Client: The target is DUF6538 domain-containing protein, from Devosia, and the binder is a nanobody. Each chain is numbered sequentially from its first residue.
Target sequence: MIHQRGPVFWFCKSVPVDLVDRLGHSDIRRSLRTSNARVARQRAWTLVLLVEDAFAVLRDEGLSPGARDALSAVLDHVMDDFDRKGSQWSSS
Starting nanobody: QVQLVESGGGLVRTGGSLRLSCAASGSDFDMALAKWYRQAPGLQREWIATIASGDAVIYASSVEGRFTGSRENEETVYLYLNNLEPEDTAVYYCEVADYNSMQSYWGQGTQVTVSS

In silico complex, binder last:
Amino acid sequence: MIHQRGPVFWFCKSVPVDLVDRLGHSDIRRSLRTSNARVARQRAWTLVLLVEDAFAVLRDEGLSPGARDALSAVLDHVMDDFDRKGSQWSSS
Amino acid sequence: QVQLVESGGGLVRTGGSLRLSCAASGSDFDMALAKWYRQAPGLQREWIATIASGDAVIYASSVEGRFTGSRENEETVYLYLNNLEPEDTAVYYCEVADYNSMQSYWGQGTQVTVSS
Repeated sequence: MIHQRGPVFWFCKSVPVDLVDRLGHSDIRRSLRTSNARVARQRAWTLVLLVEDAFAVLRDEGLSPGARDALSAVLDHVMDDFDRKGSQWSSS
Repeated sequence: QVQLVESGGGLVRTGGSLRLSCAASGSDFDMALAKWYRQAPGLQREWIATIASGDAVIYASSVEGRFTGSRENEETVYLYLNNLEPEDTAVYYCEVADYNSMQSYWGQGTQVTVSS
């Protein structure tokens, strides 16, 4: 589910076999934007909750042609929100 | 202590609109995401939307295009119900996920009744 890649943790979730063709990818990968393992686990937990709902929509489908892009857009918004909530800052 | 207060349900005619709200309170609460569910009498609870950030929402296909979820702030989540139909009649539940405890909390539900 999570692993460290360089200075930060990463989320990796396998896409169910029946959805791979619809998504065009075999996994979902996103930076968790943190080097803190506790925060990474919290963020990964929320991503699982979100992604499982997205998988349910894809299976219930009828899916619109933009579903792949919609999931990516939702994930991108969540990643941006991690930056806003994090205590990450840079010194000058 | 996390406490949820749901409101906004009521009786509306077919084609009508409602706004449901879910307000979370508690000094230790840090909302990760919120979800809306509904349960009609005799049926299983149905997931209908997940709200991760202000504009980041995933909808069930049964409500896509008619319902809009939003997160006003760290404590309040809305569900806008438009073009309501009798089959939307149900008790609507809010579930909020807390980062700090890594647990979810549920409201008591609010009744929506759509008359033909």
Nobody has made or tested any of these binders; the structures are computed, and every effect on binding is a prediction.

Client: The first round puts asparagine in place of Asp55 in CDR2 and tryptophan in place of Tyr99 in CDR3. What happens?

Consultant: Predicted affinity rises, so both replacements enter the template. Asp55 has no steady contact, while Asn55 forms a backbone hydrogen bond to target His77. Tyr99 already sits on target Gln42 and Thr46. Trp99 keeps the backbone hydrogen bond to Gln42, adds side-chain hydrogen bonds to Gln42's backbone and to Thr46, and reaches Trp45 and Phe82. The larger aromatic surface probably helps, though the two changes are not separated.

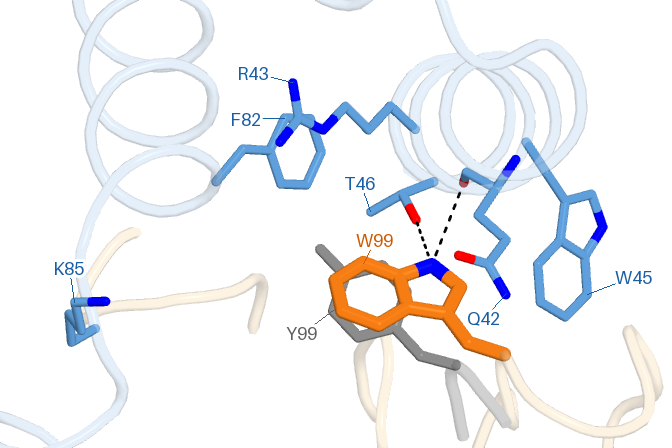
Trp99 (orange) replaces Tyr99 (gray) beside target Gln42, Trp45, Thr46 and Phe82 (blue). Each close-up shows one of several predicted models, with close polar atoms joined by dashes; the text goes by what most predictions agree on, which may be fewer bonds.

Client: Next, phenylalanine in place of Ala32 in CDR1, with proline in place of Met102 in CDR3?

Consultant: The predicted effect is strongly negative, and the template stands. Ala32 grazes target Trp45 and Thr46, and Met102 lies against Gln42 and Trp45. The variant's complex can't be modelled with confidence, so its new contacts can't be read. Phe32 may simply be too bulky, but either replacement could be responsible.

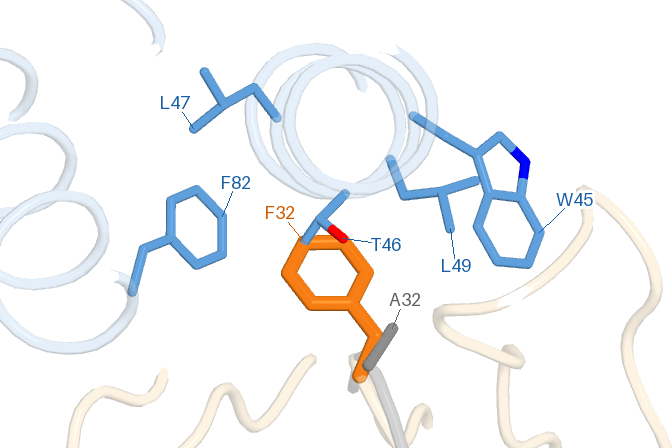
Phe32 in place of Ala32, laid onto the earlier design's pose near target Trp45 and Thr46.

Client: What about phenylalanine in place of Leu33 in CDR1 and leucine in place of Ser53 in CDR2?

Consultant: Predicted affinity falls sharply; neither is kept. In the template, Leu33 packs against target Thr46 and Leu49, and Ser53 rests on Trp89. No reliable placement emerges for the variant. Both new side chains are larger, which may crowd the interface.

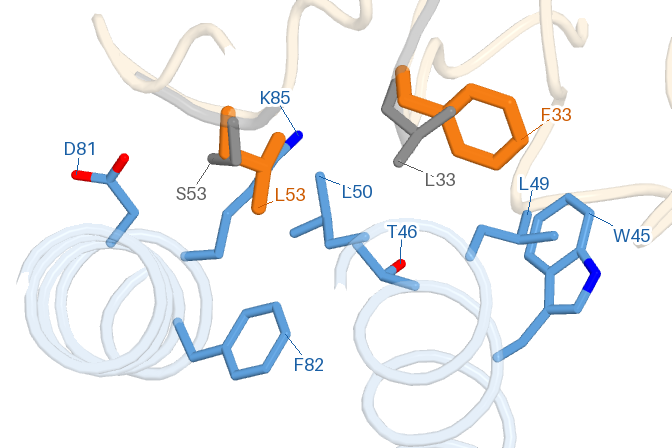
Phe33 and Leu53 in place of Leu33 and Ser53, with target Thr46, Leu49 and Asp81.

Client: Now a charged pair: glutamate in place of Ser53, and lysine in place of Ser104 in CDR3.

Consultant: The predicted effect is negative, so the template keeps both serines. Ser53's contact with target Trp89 gives way to a salt bridge between Glu53 and Lys85, but Glu53 also crowds Asp81, which carries the same charge. That repulsion may outweigh the gain. Lys104 packs on Trp45, which Ser104 only grazes, and its share of the result is unknown.

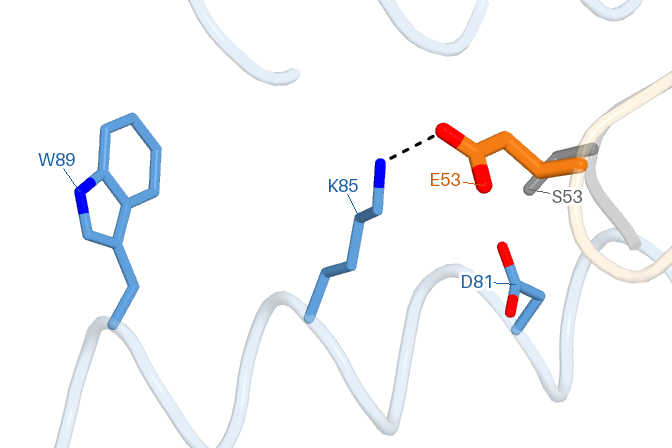
Glu53 in place of Ser53, near target Asp81, Lys85 and Trp89.

Client: And threonine in place of Ile58 in CDR2, together with phenylalanine in place of Met102?

Consultant: A large drop in predicted affinity, and the template is unchanged. Ile58 nestles against target Leu50 and Ala54; Met102 covers Gln42 and Trp45. With the variant's pose uncertain, neither replacement can be singled out. Threonine does offer less nonpolar surface than isoleucine, a plausible part of the loss.

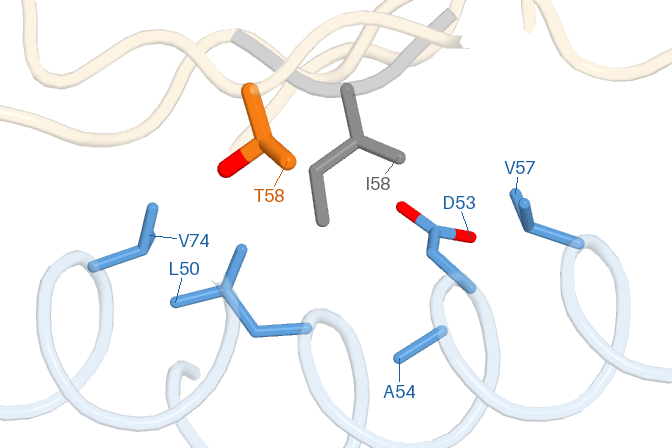
Thr58 in place of Ile58, near target Leu50, Ala54 and Val74.

Client: Then proline in place of Thr50 in CDR2, with serine in place of Ile58?

Consultant: Predicted affinity falls, and the template keeps Thr50 and Ile58. Thr50 hydrogen-bonds to target Asp53; Pro50 touches Leu50 instead. Ile58's packing on Leu50 and Ala54 shrinks to a marginal touch on Val74 from Ser58. The binder's Trp47 also loses its hydrogen bond to Asp53. Lost polar and nonpolar contacts together probably account for the fall.

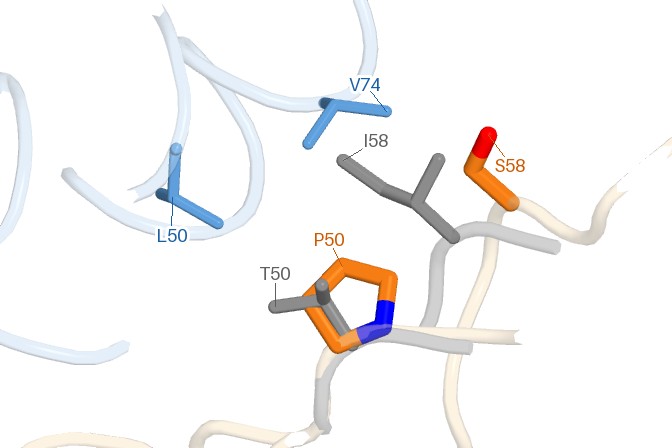
Ser58 and Pro50 in place of Ile58 and Thr50, near target Leu50 and Val74; old binder laid onto the new pose.

Client: How does threonine in place of Ala56 fare, alongside phenylalanine in place of Tyr59, both in CDR2?

Consultant: Predicted affinity holds about level, so the template stays as it is. Ala56 skims target Val74, His77 and Val78, whereas Thr56 settles on Val78. Residue 59 makes only slight contact with Val57 either way. Binder Arg71 loses its packing on Trp89, which may offset the small gain.

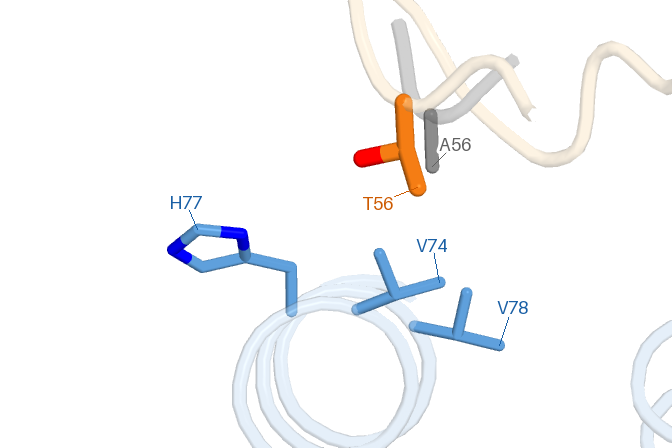
Thr56 in place of Ala56, near target Val74, His77 and Val78.

Client: Arginine in place of Leu33, with leucine in place of Ala97 in CDR3?

Consultant: The predicted effect is strongly negative, and both are dropped. Leu33 sits on target Thr46 and Leu49, and Ala97 on Trp45. The model gives no dependable view of the new contacts. Placing a charge where Leu33 meets Leu49 is a likely problem, but Leu97 is not cleared.

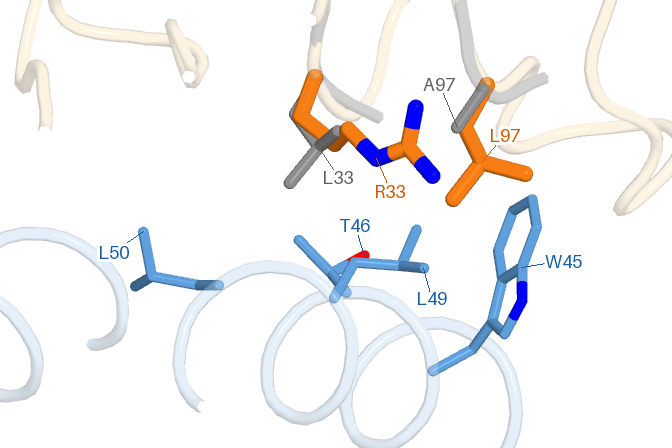
Arg33 and Leu97 in place of Leu33 and Ala97, laid onto the earlier pose near target Trp45 and Leu49.

Client: The next round tries the opposite charge, glutamate in place of Leu33, plus isoleucine in place of Ser53.

Consultant: Again predicted affinity drops steeply, leaving the template alone. Leu33's nonpolar contact with target Leu49 and Ser53's contact with Trp89 are the ones at stake, and the variant can't be placed reliably. A negative charge suits that nonpolar spot poorly, though the pair can't be untangled.

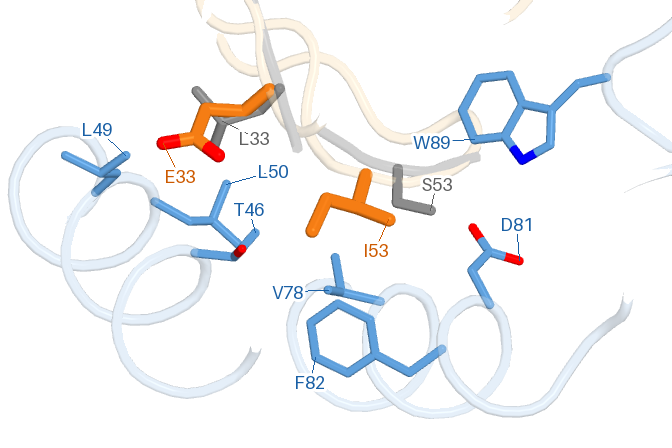
Glu33 and Ile53 in place of Leu33 and Ser53, laid onto the earlier pose near target Leu49, Asp81 and Trp89.

Client: What if phenylalanine goes in place of Lys35 in CDR1 and histidine in place of Thr50?

Consultant: Predicted affinity falls heavily, and neither goes forward. Lys35 forms a salt bridge with target Asp53 and a side-chain hydrogen bond to Leu49's backbone; Thr50 also hydrogen-bonds to Asp53. The new pose is too uncertain to show what replaces them. Phenylalanine cannot pair with Asp53's charge, which probably hurts.

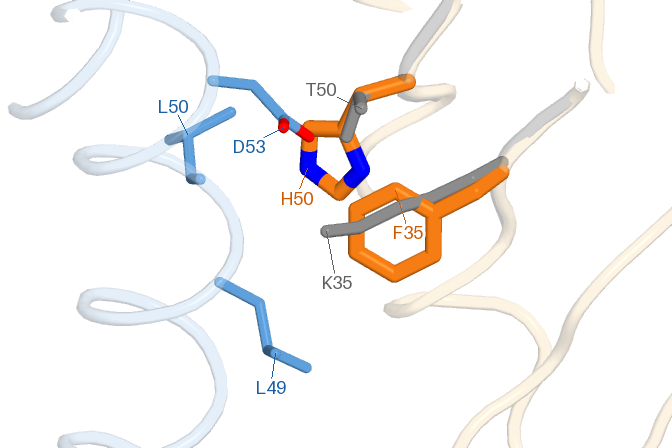
His50 and Phe35 in place of Thr50 and Lys35, laid onto the earlier pose near target Leu49 and Asp53.

Client: Serine in place of Gly54 in CDR2, with tryptophan in place of Ile58?

Consultant: The predicted effect is negative, so Gly54 and Ile58 remain. Gly54's faint contact with target Trp89 disappears. Trp58 gives up Leu50 but keeps Ala54 and spreads over Ala70, Leu71 and Val74. More contact does not bring better predicted binding here; tryptophan's size may disturb the fit.

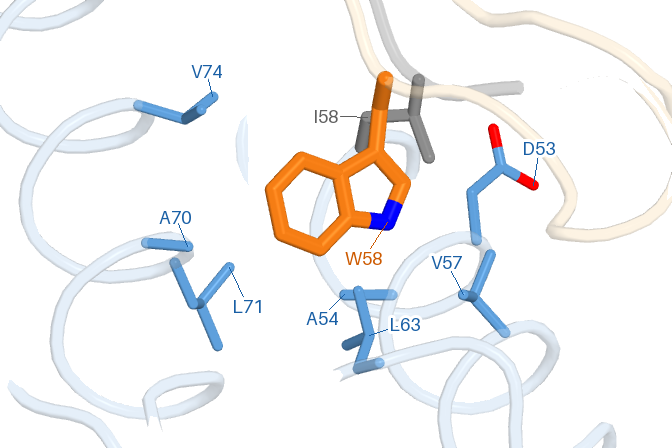
Trp58 in place of Ile58, near target Ala54, Ala70, Leu71 and Val74.

Client: Now arginine in place of Lys35 and isoleucine in place of Ala52 in CDR2.

Consultant: Essentially no change in predicted affinity, and the template is not updated. Arg35 preserves the salt bridge with target Asp53 and the hydrogen bond to Leu49's backbone, and also packs on Leu49. Ile52 turns a light touch on Leu50 and Val78 into real packing. Keeping the positive charge probably explains why Arg35 is tolerated.

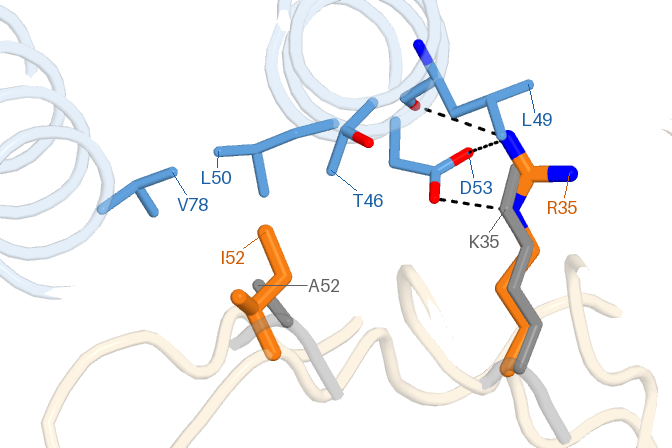
Ile52 and Arg35 in place of Ala52 and Lys35, near target Leu50, Asp53 and Val78.

Client: And in CDR3, arginine in place of Asp98 with glutamine in place of Met102?

Consultant: Predicted affinity falls a long way; both are rejected. Asp98's slight contact with target Trp45 vanishes, and Gln102 holds Trp45 but not Gln42. Binder Trp99 also loses its packing on Gln42 and its side-chain hydrogen bond to that residue's backbone. This weakened grip on Gln42 likely matters, whichever replacement causes it.

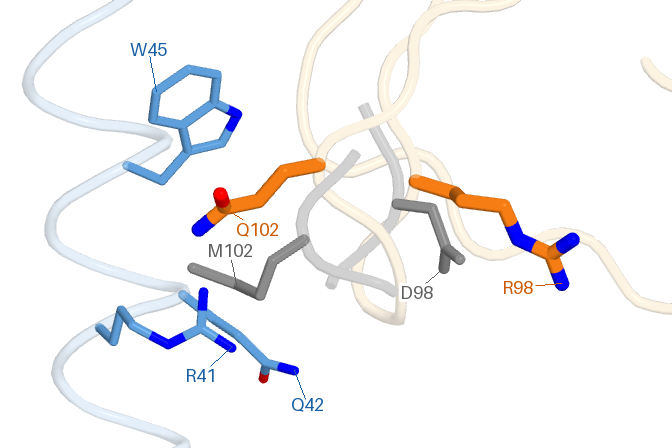
Gln102 and Arg98 in place of Met102 and Asp98, near target Gln42 and Trp45.

Client: Aspartate in place of Lys35, and leucine in place of Ser104?

Consultant: The predicted effect is strongly negative, and the template keeps Lys35 and Ser104. Lys35 pairs with target Asp53, while Ser104 just brushes Trp45. No trustworthy pose shows the new arrangement. Asp35 would set like charges against each other, a probable cause, with Leu104's part unknown.

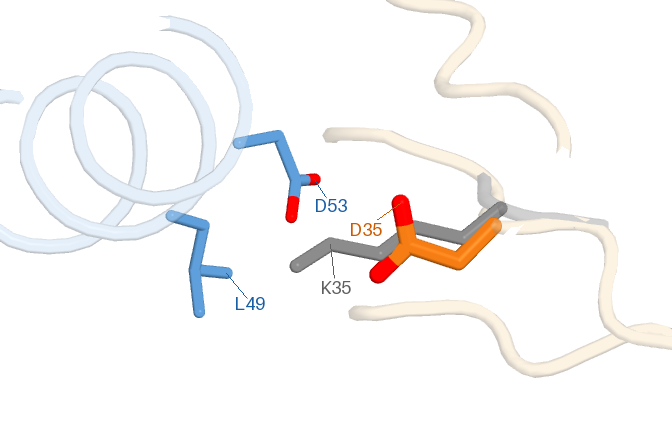
Asp35 in place of Lys35, laid onto the earlier pose near target Leu49 and Asp53.

Client: Serine in place of Gly54 returns, this time with tyrosine in place of Ala97.

Consultant: Predicted affinity rises, and both join Asn55 and Trp99 in the template. Ser54 has no steady contact, where Gly54 had a faint one with target Trp89. Tyr97 keeps Ala97's packing on Trp45 and extends it to Leu49, while binder Leu33 gains Leu50. Tyrosine's added aromatic surface is the likelier source, though the pair is untested separately.

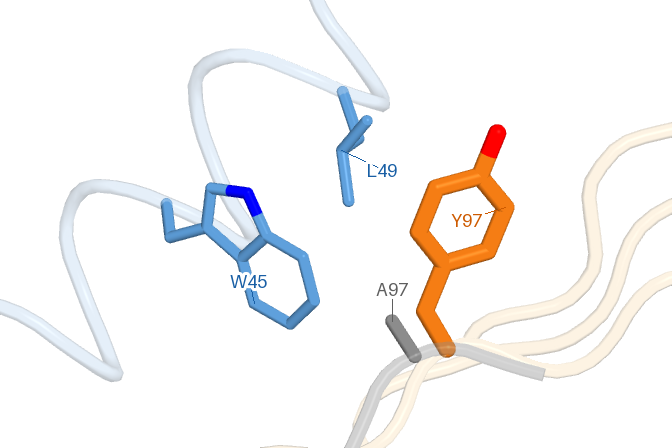
Tyr97 in place of Ala97, near target Trp45 and Leu49.

Client: From that template, histidine in place of Asp30 and glutamine in place of Ala32, both in CDR1?

Consultant: Predicted affinity falls sharply, and CDR1 stays as it was. Asp30 only skims target Trp89, but Ala32 packs on Trp45. The variant's contacts can't be read with confidence. A larger, polar side chain at 32 may fit badly against Trp45, though His30 could contribute.

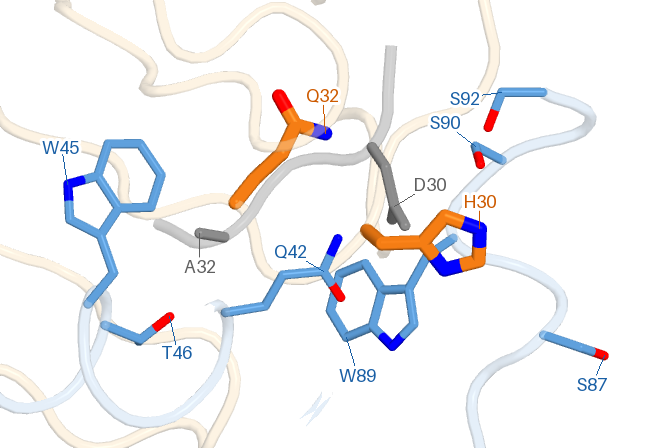
His30 and Gln32 in place of Asp30 and Ala32, laid onto the earlier pose near target Trp45 and Trp89.

Client: Histidine in place of Thr50 again, now with tyrosine in place of Asp98?

Consultant: A large predicted loss, so neither is adopted. Thr50's hydrogen bond to target Asp53 is the main contact at risk, since Asp98 merely grazes Trp45. The model does not settle on a pose. Histidine's greater bulk may be a poor fit at 50, but Tyr98 can't be excluded.

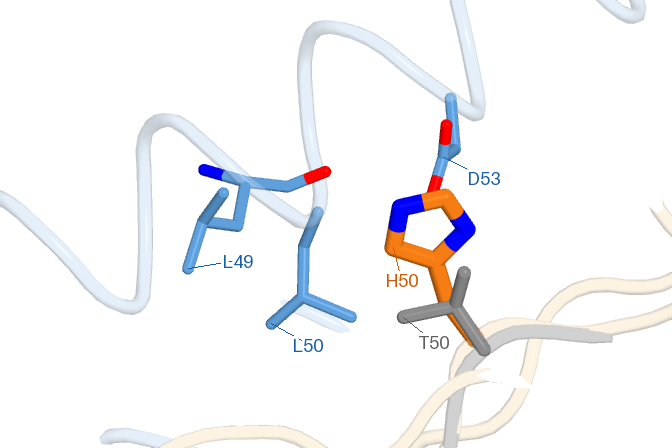
His50 in place of Thr50, laid onto the earlier pose near target Leu50 and Asp53.

Client: Glycine in place of Asp28 in CDR1, and methionine in place of Ala56?

Consultant: The predicted effect is negative, and the template holds. Residue 28 has no steady contact before or after. Met56 packs on target Val74 and Val78, which Ala56 only brushes along with His77. The contacts improve on paper, so they don't explain the fall.

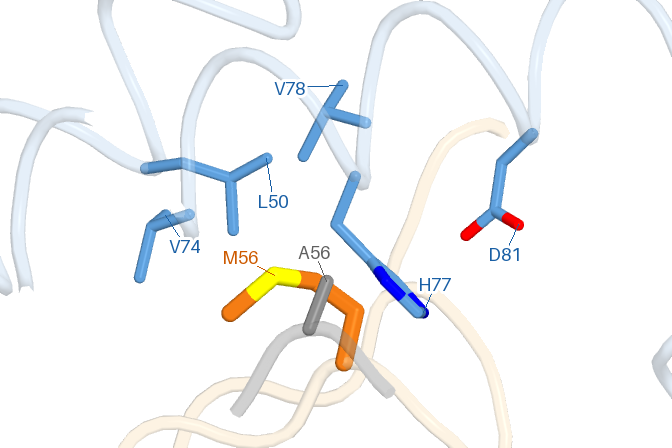
Met56 in place of Ala56, near target Val74, His77 and Val78.

Client: Methionine in place of Leu33, with serine in place of Val57 in CDR2?

Consultant: Predicted affinity falls, and neither replacement is kept. Met33 retains target Leu49 and Leu50 and adds Thr46; residue 57 touches Val74 lightly in both versions. Binder Ala32 loses its packing on Trp45, which may contribute, but the cause remains unclear.

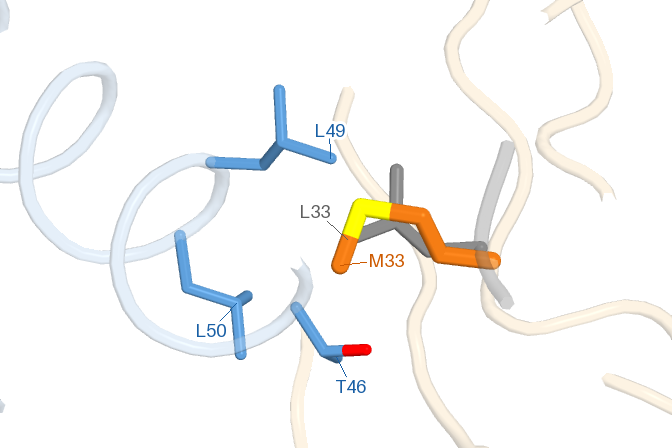
Met33 in place of Leu33, near target Thr46, Leu49 and Leu50.

Client: Which design stands best overall?

Consultant: The template carrying Ser54, Asn55, Tyr97 and Trp99. Its predicted affinity is far above the starting design's, though the modelled interface earns only moderate confidence.
Best design: QVQLVESGGGLVRTGGSLRLSCAASGSDFDMALAKWYRQAPGLQREWIATIASSNAVIYASSVEGRFTGSRENEETVYLYLNNLEPEDTAVYYCEVYDWNSMQSYWGQGTQVTVSS

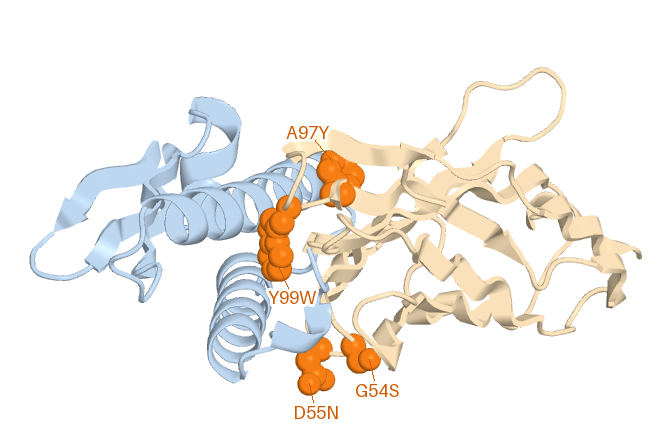
The whole complex, target pale blue and binder pale orange, with side chains that differ from the start as orange spheres.

Client: So what does this target want from a binder?

Consultant: The predictions favor broad aromatic side chains in CDR3. Trp99 engages target Gln42, Trp45, Thr46 and Phe82, and Tyr97 covers Trp45 and Leu49. Each arrived with a partner, so its own contribution is inferred. Met102 supports them on Gln42 and Trp45; proline, phenylalanine and glutamine there all accompany large predicted losses.

Asp53 calls for a positive charge at binder position 35. Lysine and arginine both supply it, while phenylalanine and aspartate coincide with steep falls. Thr50 adds a hydrogen bond to Asp53, and neither proline nor histidine proves a good substitute.

The nonpolar patch around Leu49, Leu50 and Ala54 favors Leu33 and Ile58. Every alternative tried at either position comes with a predicted loss, including charged residues at 33, smaller polar ones at 58 and the larger tryptophan at 58. Position 52 accepts alanine or isoleucine.

Small residues look safest at 32 and 53, where all the larger ones tried do worse, always in company with another change. At 56, threonine is tolerated, but methionine coincides with a loss.

What to avoid, then, is charge against the nonpolar patch, negative charge facing Asp53 or Asp81, and bulk added merely to gain contact. Because most replacements were paired, these are leanings to test one at a time, not settled rules.